Designing a helical minibinder against a bacterial thioredoxin family protein

A phenylalanine sits on a loop of our target, a thioredoxin family protein from Gammaproteobacteria, offering a binder a broad aromatic surface. Nearby lie a short helix rich in alanine and glycine and the family's characteristic pair of cysteines. The binder is a 73-residue miniprotein that lays two helices across this site.

Target sequence: MLKIESAQALSDARNGASLILFGGEQCGVCHALKPKLQDMLSTEFPLVSGYYIDCHGRAAGTCAQERVFSLPVVQIWLEGKLFAEFSRVFSLGQVQAAIAHPYRLLFE

Starting binder: SELEELHKQIIKQNQENNEVYMKLMELMEKQEEDDDDDLEEEILKLQAELQKMMEQEYKLWQQYVEALEKEEQ

Computed backbone of the complex, before any changes:
């Protein structure tokens, strides 16, 4: 996953097909989730770019301005629009299921 | 500063939430293997606790954004 460190980089990432993980350096759940999301994207959804934001670091202001008020949060952006968002309690399977159908329609 | 103090509190709250979350996920996995009434009761208790802890994390982030906006004035 490519690290996002500014509001401009976040805006640029949202223009394409992307998965954005809002996490934190001290977030144990985020650290467990991140490699699983990378593997899912590389094997099942290679045309979806993966990005990571560290809300416990210098990007905290960007996360707050986007009103990301829990960690982890996963956003799916397709065709420049927010397609799905997962927060609080969710699974890798729920994220995979949300991407699978629209991915086939857009890229297959 | 206010932002730094709030940010430290956010990090600590998130760490605490994650510990409860991981325990909850472990119990839910066990529940799928065995319909245990005592396990179901503990799961409901942890879900309620986690909801309150997540509400606290939300409030801290809300205070953070308010403090950030004040500094930009």
């Amino acid at each position: 996953m490519l690290k996002i460190e500014s509001a401009q980089a976040l805006s640029d990432a949202r223009n394409g097909a992307s998965l954005i993980l809002f996490g934190g350096e001290q977030c144990g759940v985020c650290h467990a989730l991140k490699p699983k999301l990378q593997d899912m994207l590389s094997t099942e959804f290679p045309l979806v770019s993966g990005y990571y934001i560290d809300c416990h670091g210098r990007a905290a202001g960007t996360c707050a301005q986007e009103r990301v008020f829990s960690l982890p949060v996963v956003q799916i952006w397709l065709e420049g629009k927010l397609f799905a968002e997962f927060s609080r309690v969710f699974s890798l399977g729920q994220v995979q299921a949300a991407i699978a159908h629209p991915y086939r329609l857009l890229f297959e | 500063s206010e932002l730094e103090e709030l940010h430290k509190q956010i990090i600590k709250q998130n760490q605490e939430n994650n510990e409860v979350y991981m325990k909850l996920m472990e119990l839910m996995e066990k529940q799928e293997e065995d319909d245990d009434d005592d396990l179901e009761e503990e799961i409901l208790k942890l879900q309620a606790e986690l909801q309150k802890m997540m509400e606290q994390e939300y409030k801290l982030w809300q205070q953070y954004v308010e403090a950030l906006e004040k500094e930009e004035q």

All structures and binding effects here are computed estimates, untested by experiment.

The binder's first helix runs past target His56, Gln26 and Val29, while its second covers target Phe69 and the helix bearing Ala60, Gly61, Ala64 and Gln65. Mutations always refer to the binder. Each variant is built on and compared with the reference, the best design so far, which is initially the starting binder.

With I11V/N14S/Y21S in place, the binder is predicted to bind the target far worse. In the reference's first helix, Ile11 rests on target Gln26 and His56, Asn14 touches His56 and hydrogen-bonds to the Leu71 backbone, and Tyr21 reaches Val29, Val89 and the Phe90 backbone. Each replacement is smaller, so lost packing is a reasonable guess, but the variant cannot be placed reliably and no single mutation can be blamed.

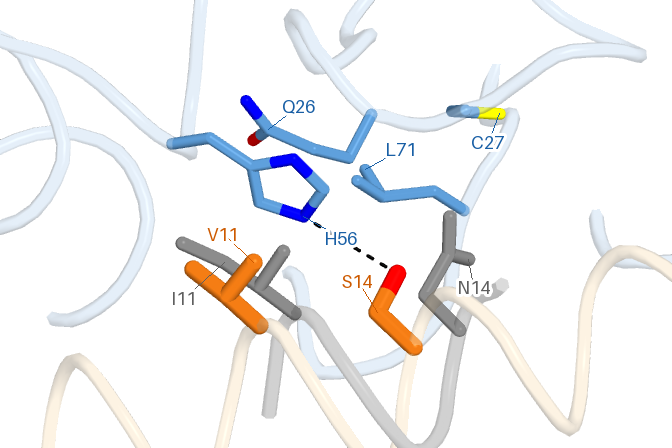
N14S and I11V near target Gln26, Cys27, His56 and Leu71, with old side chains gray, new ones orange and target residues blue. In every panel, a dashed line is a polar contact in that particular model; only those that persist from model to model count as bonds in the text.

N14D alone is predicted to be a strongly affinity-reducing change. Aspartate has nearly the shape of asparagine, but it is charged and its side chain cannot donate a hydrogen bond. No dependable complex emerges, which suggests that the space by target His56 and Leu71 needs more than the right size.

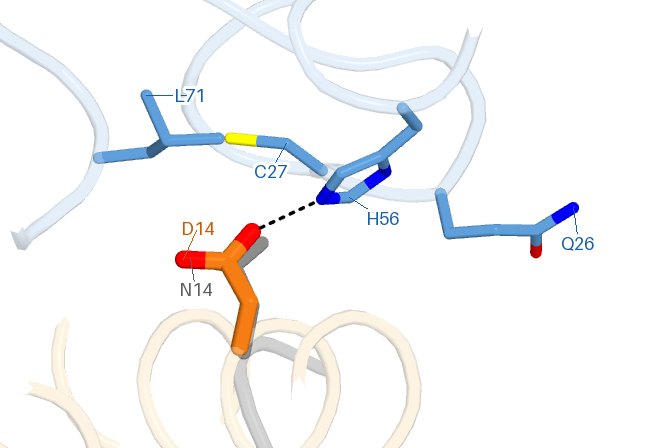
N14D beside target Gln26, Cys27, His56 and Leu71.

Under W61F, the interface is expected to become much weaker. Trp61, on the binder's second helix, spans target Cys55, Ala64 and Phe69. Phenylalanine is still aromatic, but its smaller ring probably cannot bridge that distance, and the binder's position becomes uncertain.

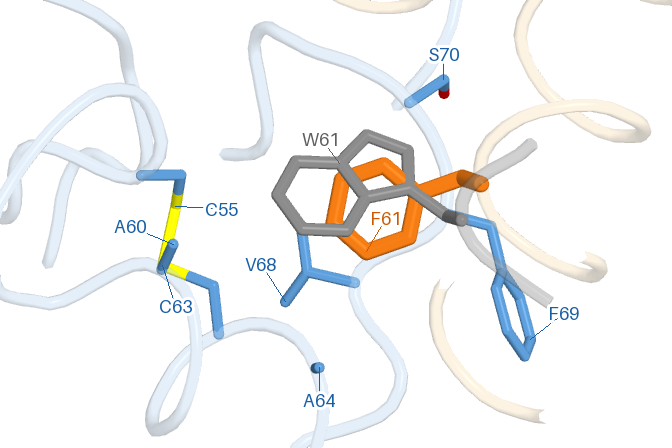
W61F among target Cys55, Ala60, Ala64 and Phe69.

With L68A, predicted binding is far poorer. Binder Leu68, further along the same helix, lies against target Gly61 and Gln65, whereas alanine keeps no lasting contact. Glycine has no side chain to offer, so the binder presumably has to supply the bulk here.

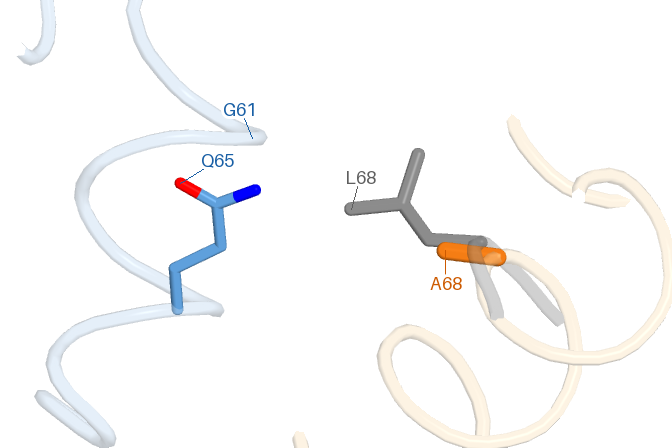
L68A opposite target Gly61 and Gln65.

L68E is modelled as a change that sharply lowers affinity. Glutamate restores length but brings a charge to the surface that leucine covered at target Gly61 and Gln65, and no reliable binding mode is found. Together with alanine, it suggests that this position needs both reach and nonpolar character.

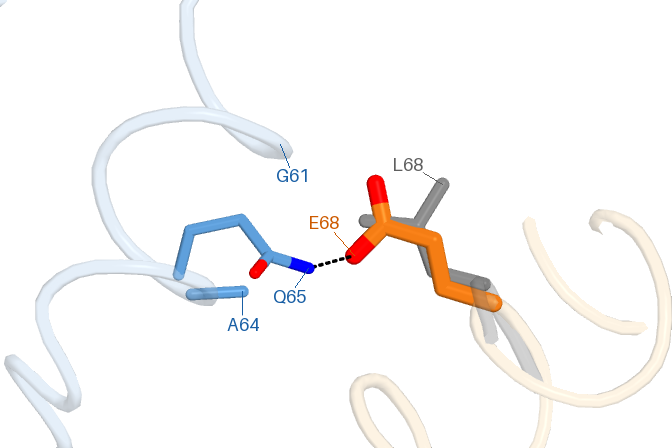
L68E near target Gly61, Ala64 and Gln65.

Under Y21H, the predicted interface becomes stronger. Binder Tyr21 touched target Val29 and Val89 and hydrogen-bonded to the Phe90 backbone, while the smaller histidine keeps only Val29. The contacts do not explain the gain, but they show that a hydrogen bond in a model can be dispensable. Y21H is carried forward in the new reference.

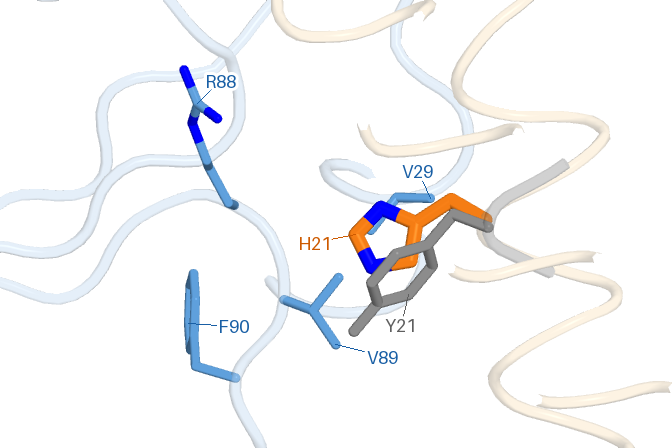
Y21H with target Val29, Arg88, Val89 and Phe90.

With N14I/M22W/V65Q in place, the binder is expected to bind much less well. In the current reference, Asn14 sits against target Cys27 and His56, Met22 against Val29 and Ala32, and Val65 against Ala64 and Phe69. The mutations add branching, bulk and polarity, respectively, and any of these could be why the variant has no well-defined placement.

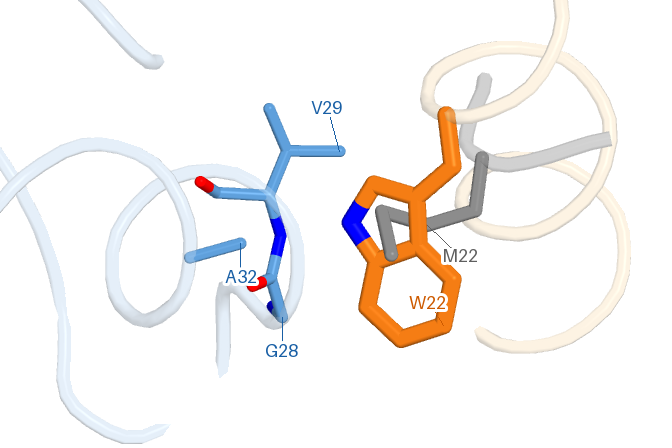
M22W beside target Gly28, Val29 and Ala32.

N14L by itself is computed to reduce affinity greatly. Leucine is close to asparagine in size but wholly nonpolar, and the fit against target Cys27 and His56 gives way to an uncertain complex. Since aspartate also fares badly, the site seems to prefer a side chain that is polar but neutral.

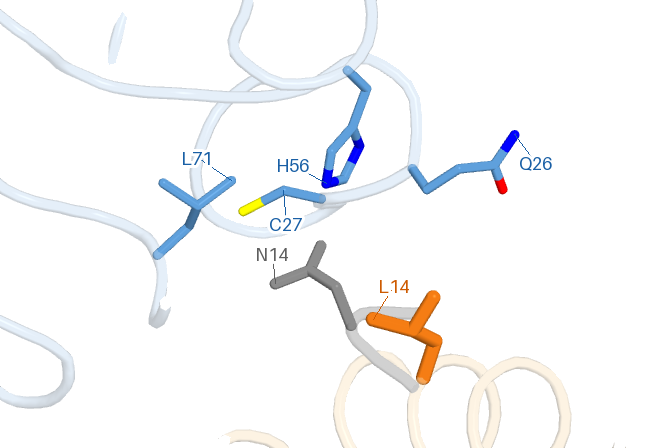
N14L near target Gln26, Cys27, His56 and Leu71.

Under Y64Q, the interface is predicted to weaken greatly. Binder Tyr64 lies over target Ala60 and Ala64, whose methyl groups make a low, nonpolar platform for a ring. A flexible, polar glutamine probably covers it poorly, and the model settles on no trustworthy arrangement.

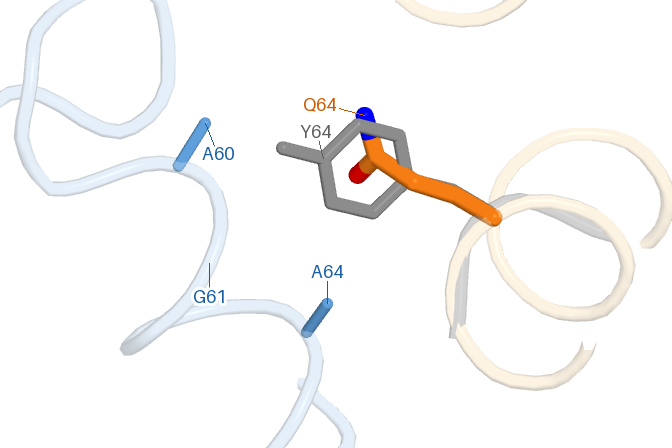
Y64Q facing target Ala60, Gly61 and Ala64.

With V65Y, the binder is predicted to bind better. Binder Val65 reached only target Ala64 and Phe69. Tyrosine keeps both, extends to target Gln65 and Arg67, and hydrogen-bonds to Arg67. A long ring with a polar tip appears to suit this border between nonpolar and polar surface. V65Y joins Y21H in the reference.

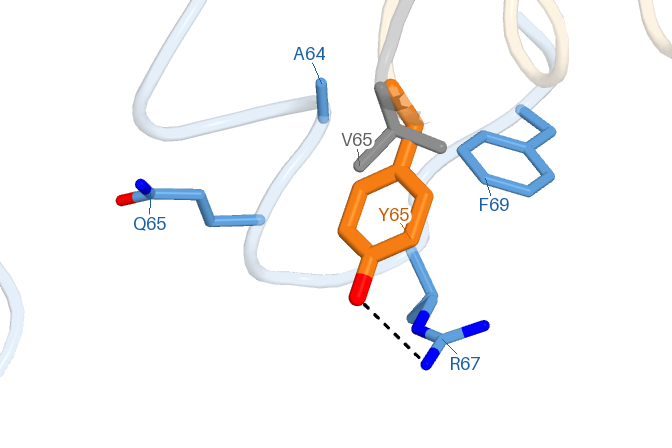
V65Y with target Ala64, Gln65, Arg67 and Phe69.

E29D is an affinity-neutral change in the predictions. Neither glutamate nor aspartate at this position, late in the binder's first helix, holds a contact with the target. Shortening the side chain while keeping its charge should therefore matter little, and the reference retains Glu29.

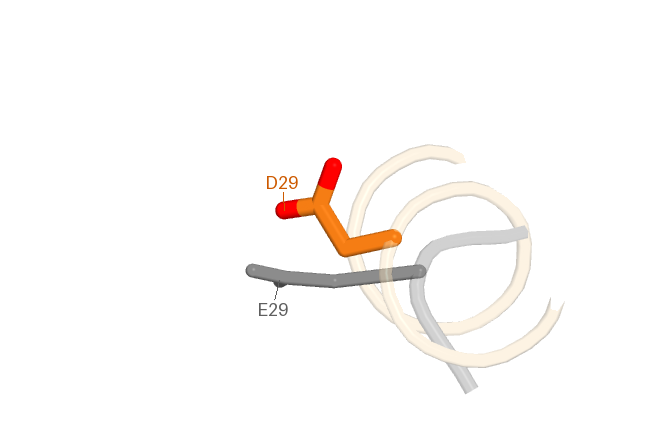
E29D, with no target residue close enough to be drawn.

Under N14V/M54W/Y65D, the modelled interface becomes far weaker. In the reference, Asn14 touches target Cys27 and His56 and bonds to the Leu71 backbone, Met54 leans on Arg88, and Tyr65 covers the patch around Arg67. The variant has no credible docked position. Losing the amide and the tyrosine ring are both likely costs, so we cannot judge Trp54 separately.

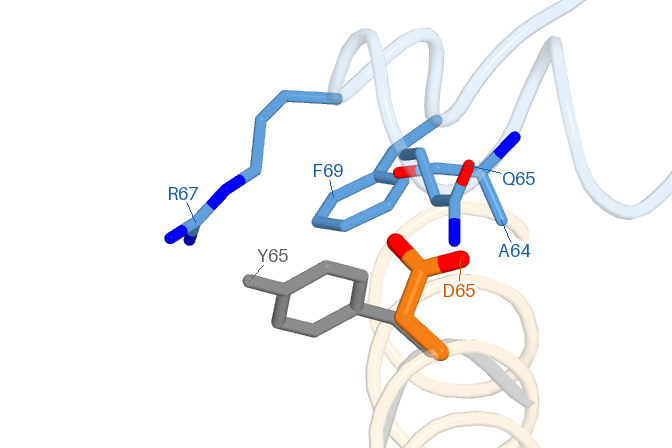
Y65D, with the variant laid onto the earlier design's pose, near target Ala64, Gln65, Arg67 and Phe69.

With N14Y in place, predicted binding is much worse. Tyr14 keeps target His56 and the hydrogen bond to the Leu71 backbone, and it trades Cys27 for packing on Leu71. Elsewhere, binder His7 loses its bond to the target Cys55 backbone and its contact with Ala60, and binder Glu57 leaves Ser70, although binder Met25 gains Val29 and Val89. The large ring seems to shift the binder, so position 14 apparently limits size as well as chemistry.

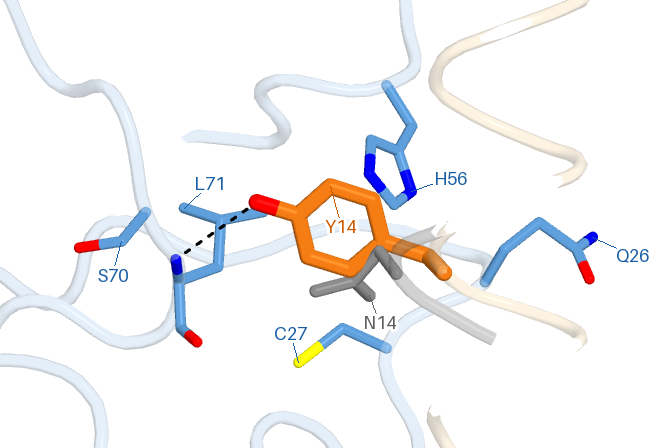
N14Y among target Gln26, Cys27, His56, Ser70 and Leu71.

I11T/M22I/E57L is predicted to cut affinity substantially. Binder Ile11 had covered target Gln26 and His56, Met22 had touched Val29, and Glu57 had rested on Ser70 while hydrogen-bonding to the Leu71 backbone. Threonine is smaller and more polar, isoleucine is less flexible, and leucine has no polar group. The complex is too uncertain to show which matters most.

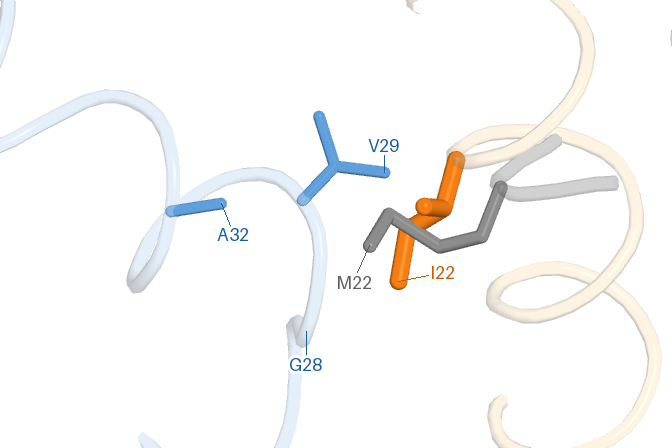
M22I beside target Gly28, Val29 and Ala32.

Under Q47K/Q51D/M54F, all on the second helix, the interface is expected to become stronger. Position 47 stays clear of the target before and after. Asp51 grazes target Arg88, with which Gln51 had no stable contact, and Phe54 keeps methionine's contact with Arg88 while adding Ser70. A ring against the arginine and a negative charge nearby both make chemical sense, but neither is tested alone. All three mutations enter the reference.

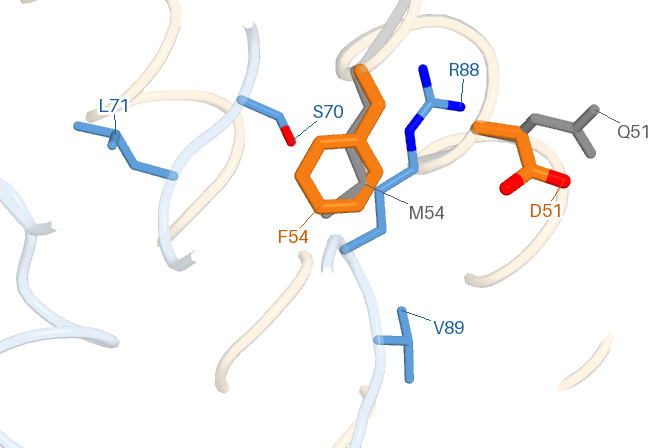
M54F and Q51D near target Ser70, Leu71, Arg88 and Val89.

With Y58K, the binder is predicted to bind about as well as before. Binder Tyr58 rests on target Phe69, and so does lysine, perhaps through the hydrocarbon stretch of its side chain. An aromatic partner seems unnecessary here. The reference keeps Tyr58.

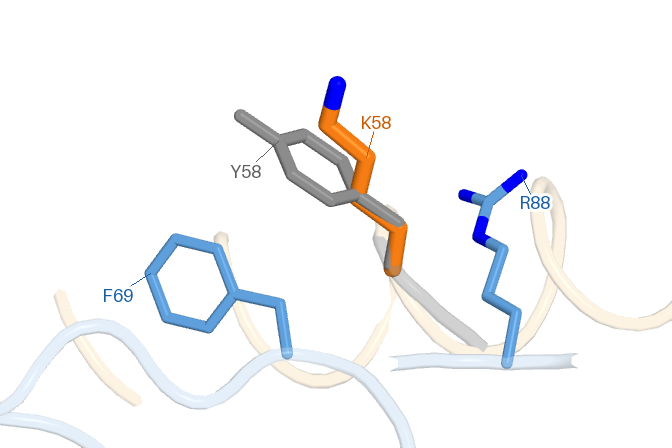
Y58K with target Phe69 and Arg88.

M25I is computed to leave affinity essentially unchanged. Binder Met25 only brushes target Val89 and Phe90, and isoleucine makes no persistent contact. So marginal a contact probably contributes little, and the mutation is not kept.

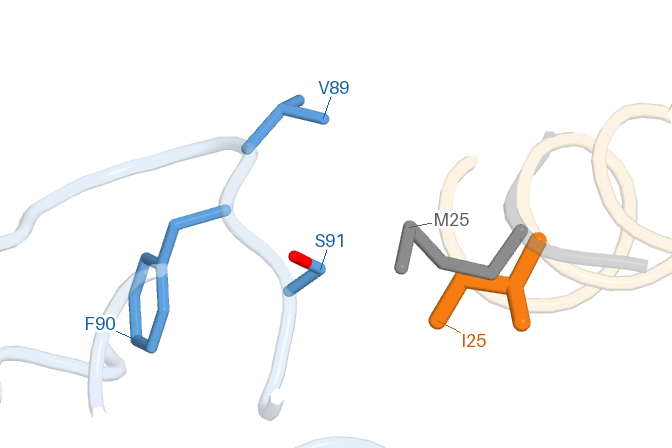
M25I near target Val89, Phe90 and Ser91.

Under E41K/W61F/Q62I, the predicted interface is much weaker. Position 41 is out of contact either way. Binder Trp61 covered target Cys55, Ala60, Ala64 and Phe69, but phenylalanine retains only Phe69, which Ile62 merely skims where Gln62 had packed. The first helix changes too: binder Asn14 loses its bond to target Leu71, Asn18 leaves Cys27 and swaps its backbone bond from Val29 to Gln26 and Gly28, and His21 gains a bond to the Arg88 backbone. W61F is the likeliest cause, given its earlier result alone, though the others may contribute.

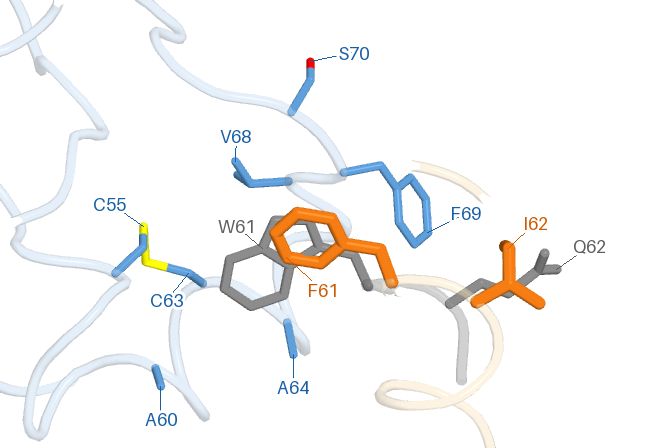
W61F and Q62I near target Cys55, Ala60, Ala64 and Phe69.

The best design overall carries Y21H/Q47K/Q51D/M54F/V65Y and is predicted to bind far better than the starting binder. Its interface is modelled with confidence and includes a salt bridge from binder Glu55 to target Arg88, as well as packing of binder Leu24 on target Val89.

Final binder: SELEELHKQIIKQNQENNEVHMKLMELMEKQEEDDDDDLEEEILKLKAELDKMFEQEYKLWQQYYEALEKEEQ

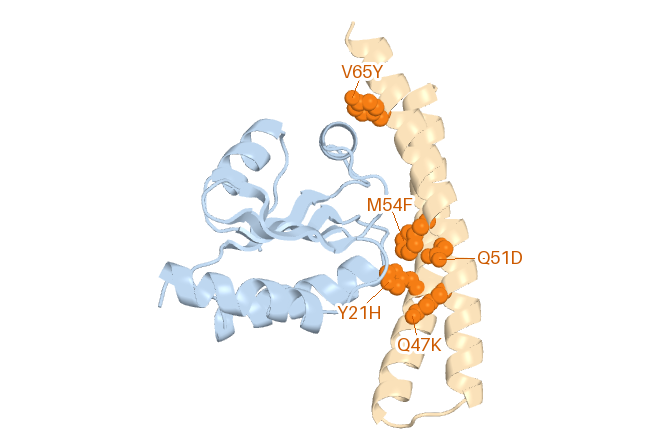
The whole final complex, with the target pale blue, the binder pale orange and side chains that differ from the start as orange spheres.

What, then, does this target want? The predictions favor large side chains on the binder's second helix to cover its small residues: Trp61 reaching from target Cys55 to Phe69, Tyr64 over the alanines, and Leu68 against Gly61. They favor tyrosine at binder position 65, where it can both pack and hydrogen-bond to target Arg67. Near target Arg88 they favor Phe54 and Asp51, though only as a set with Lys47.

On the first helix, the predictions favor a compact, neutral amide at position 14, beside target Cys27, His56 and Leu71, and histidine over tyrosine at position 21. Binder Ile11, Met22 and Glu57 are sensible to keep, although they are changed only in combination. Positions 25, 29 and 58 accept the substitutions tried. The changes to avoid, by these models, are charge, nonpolar side chains or extra bulk at 14, a smaller ring at 61, trading the ring at 64 for a polar chain, and a short or charged residue at 68.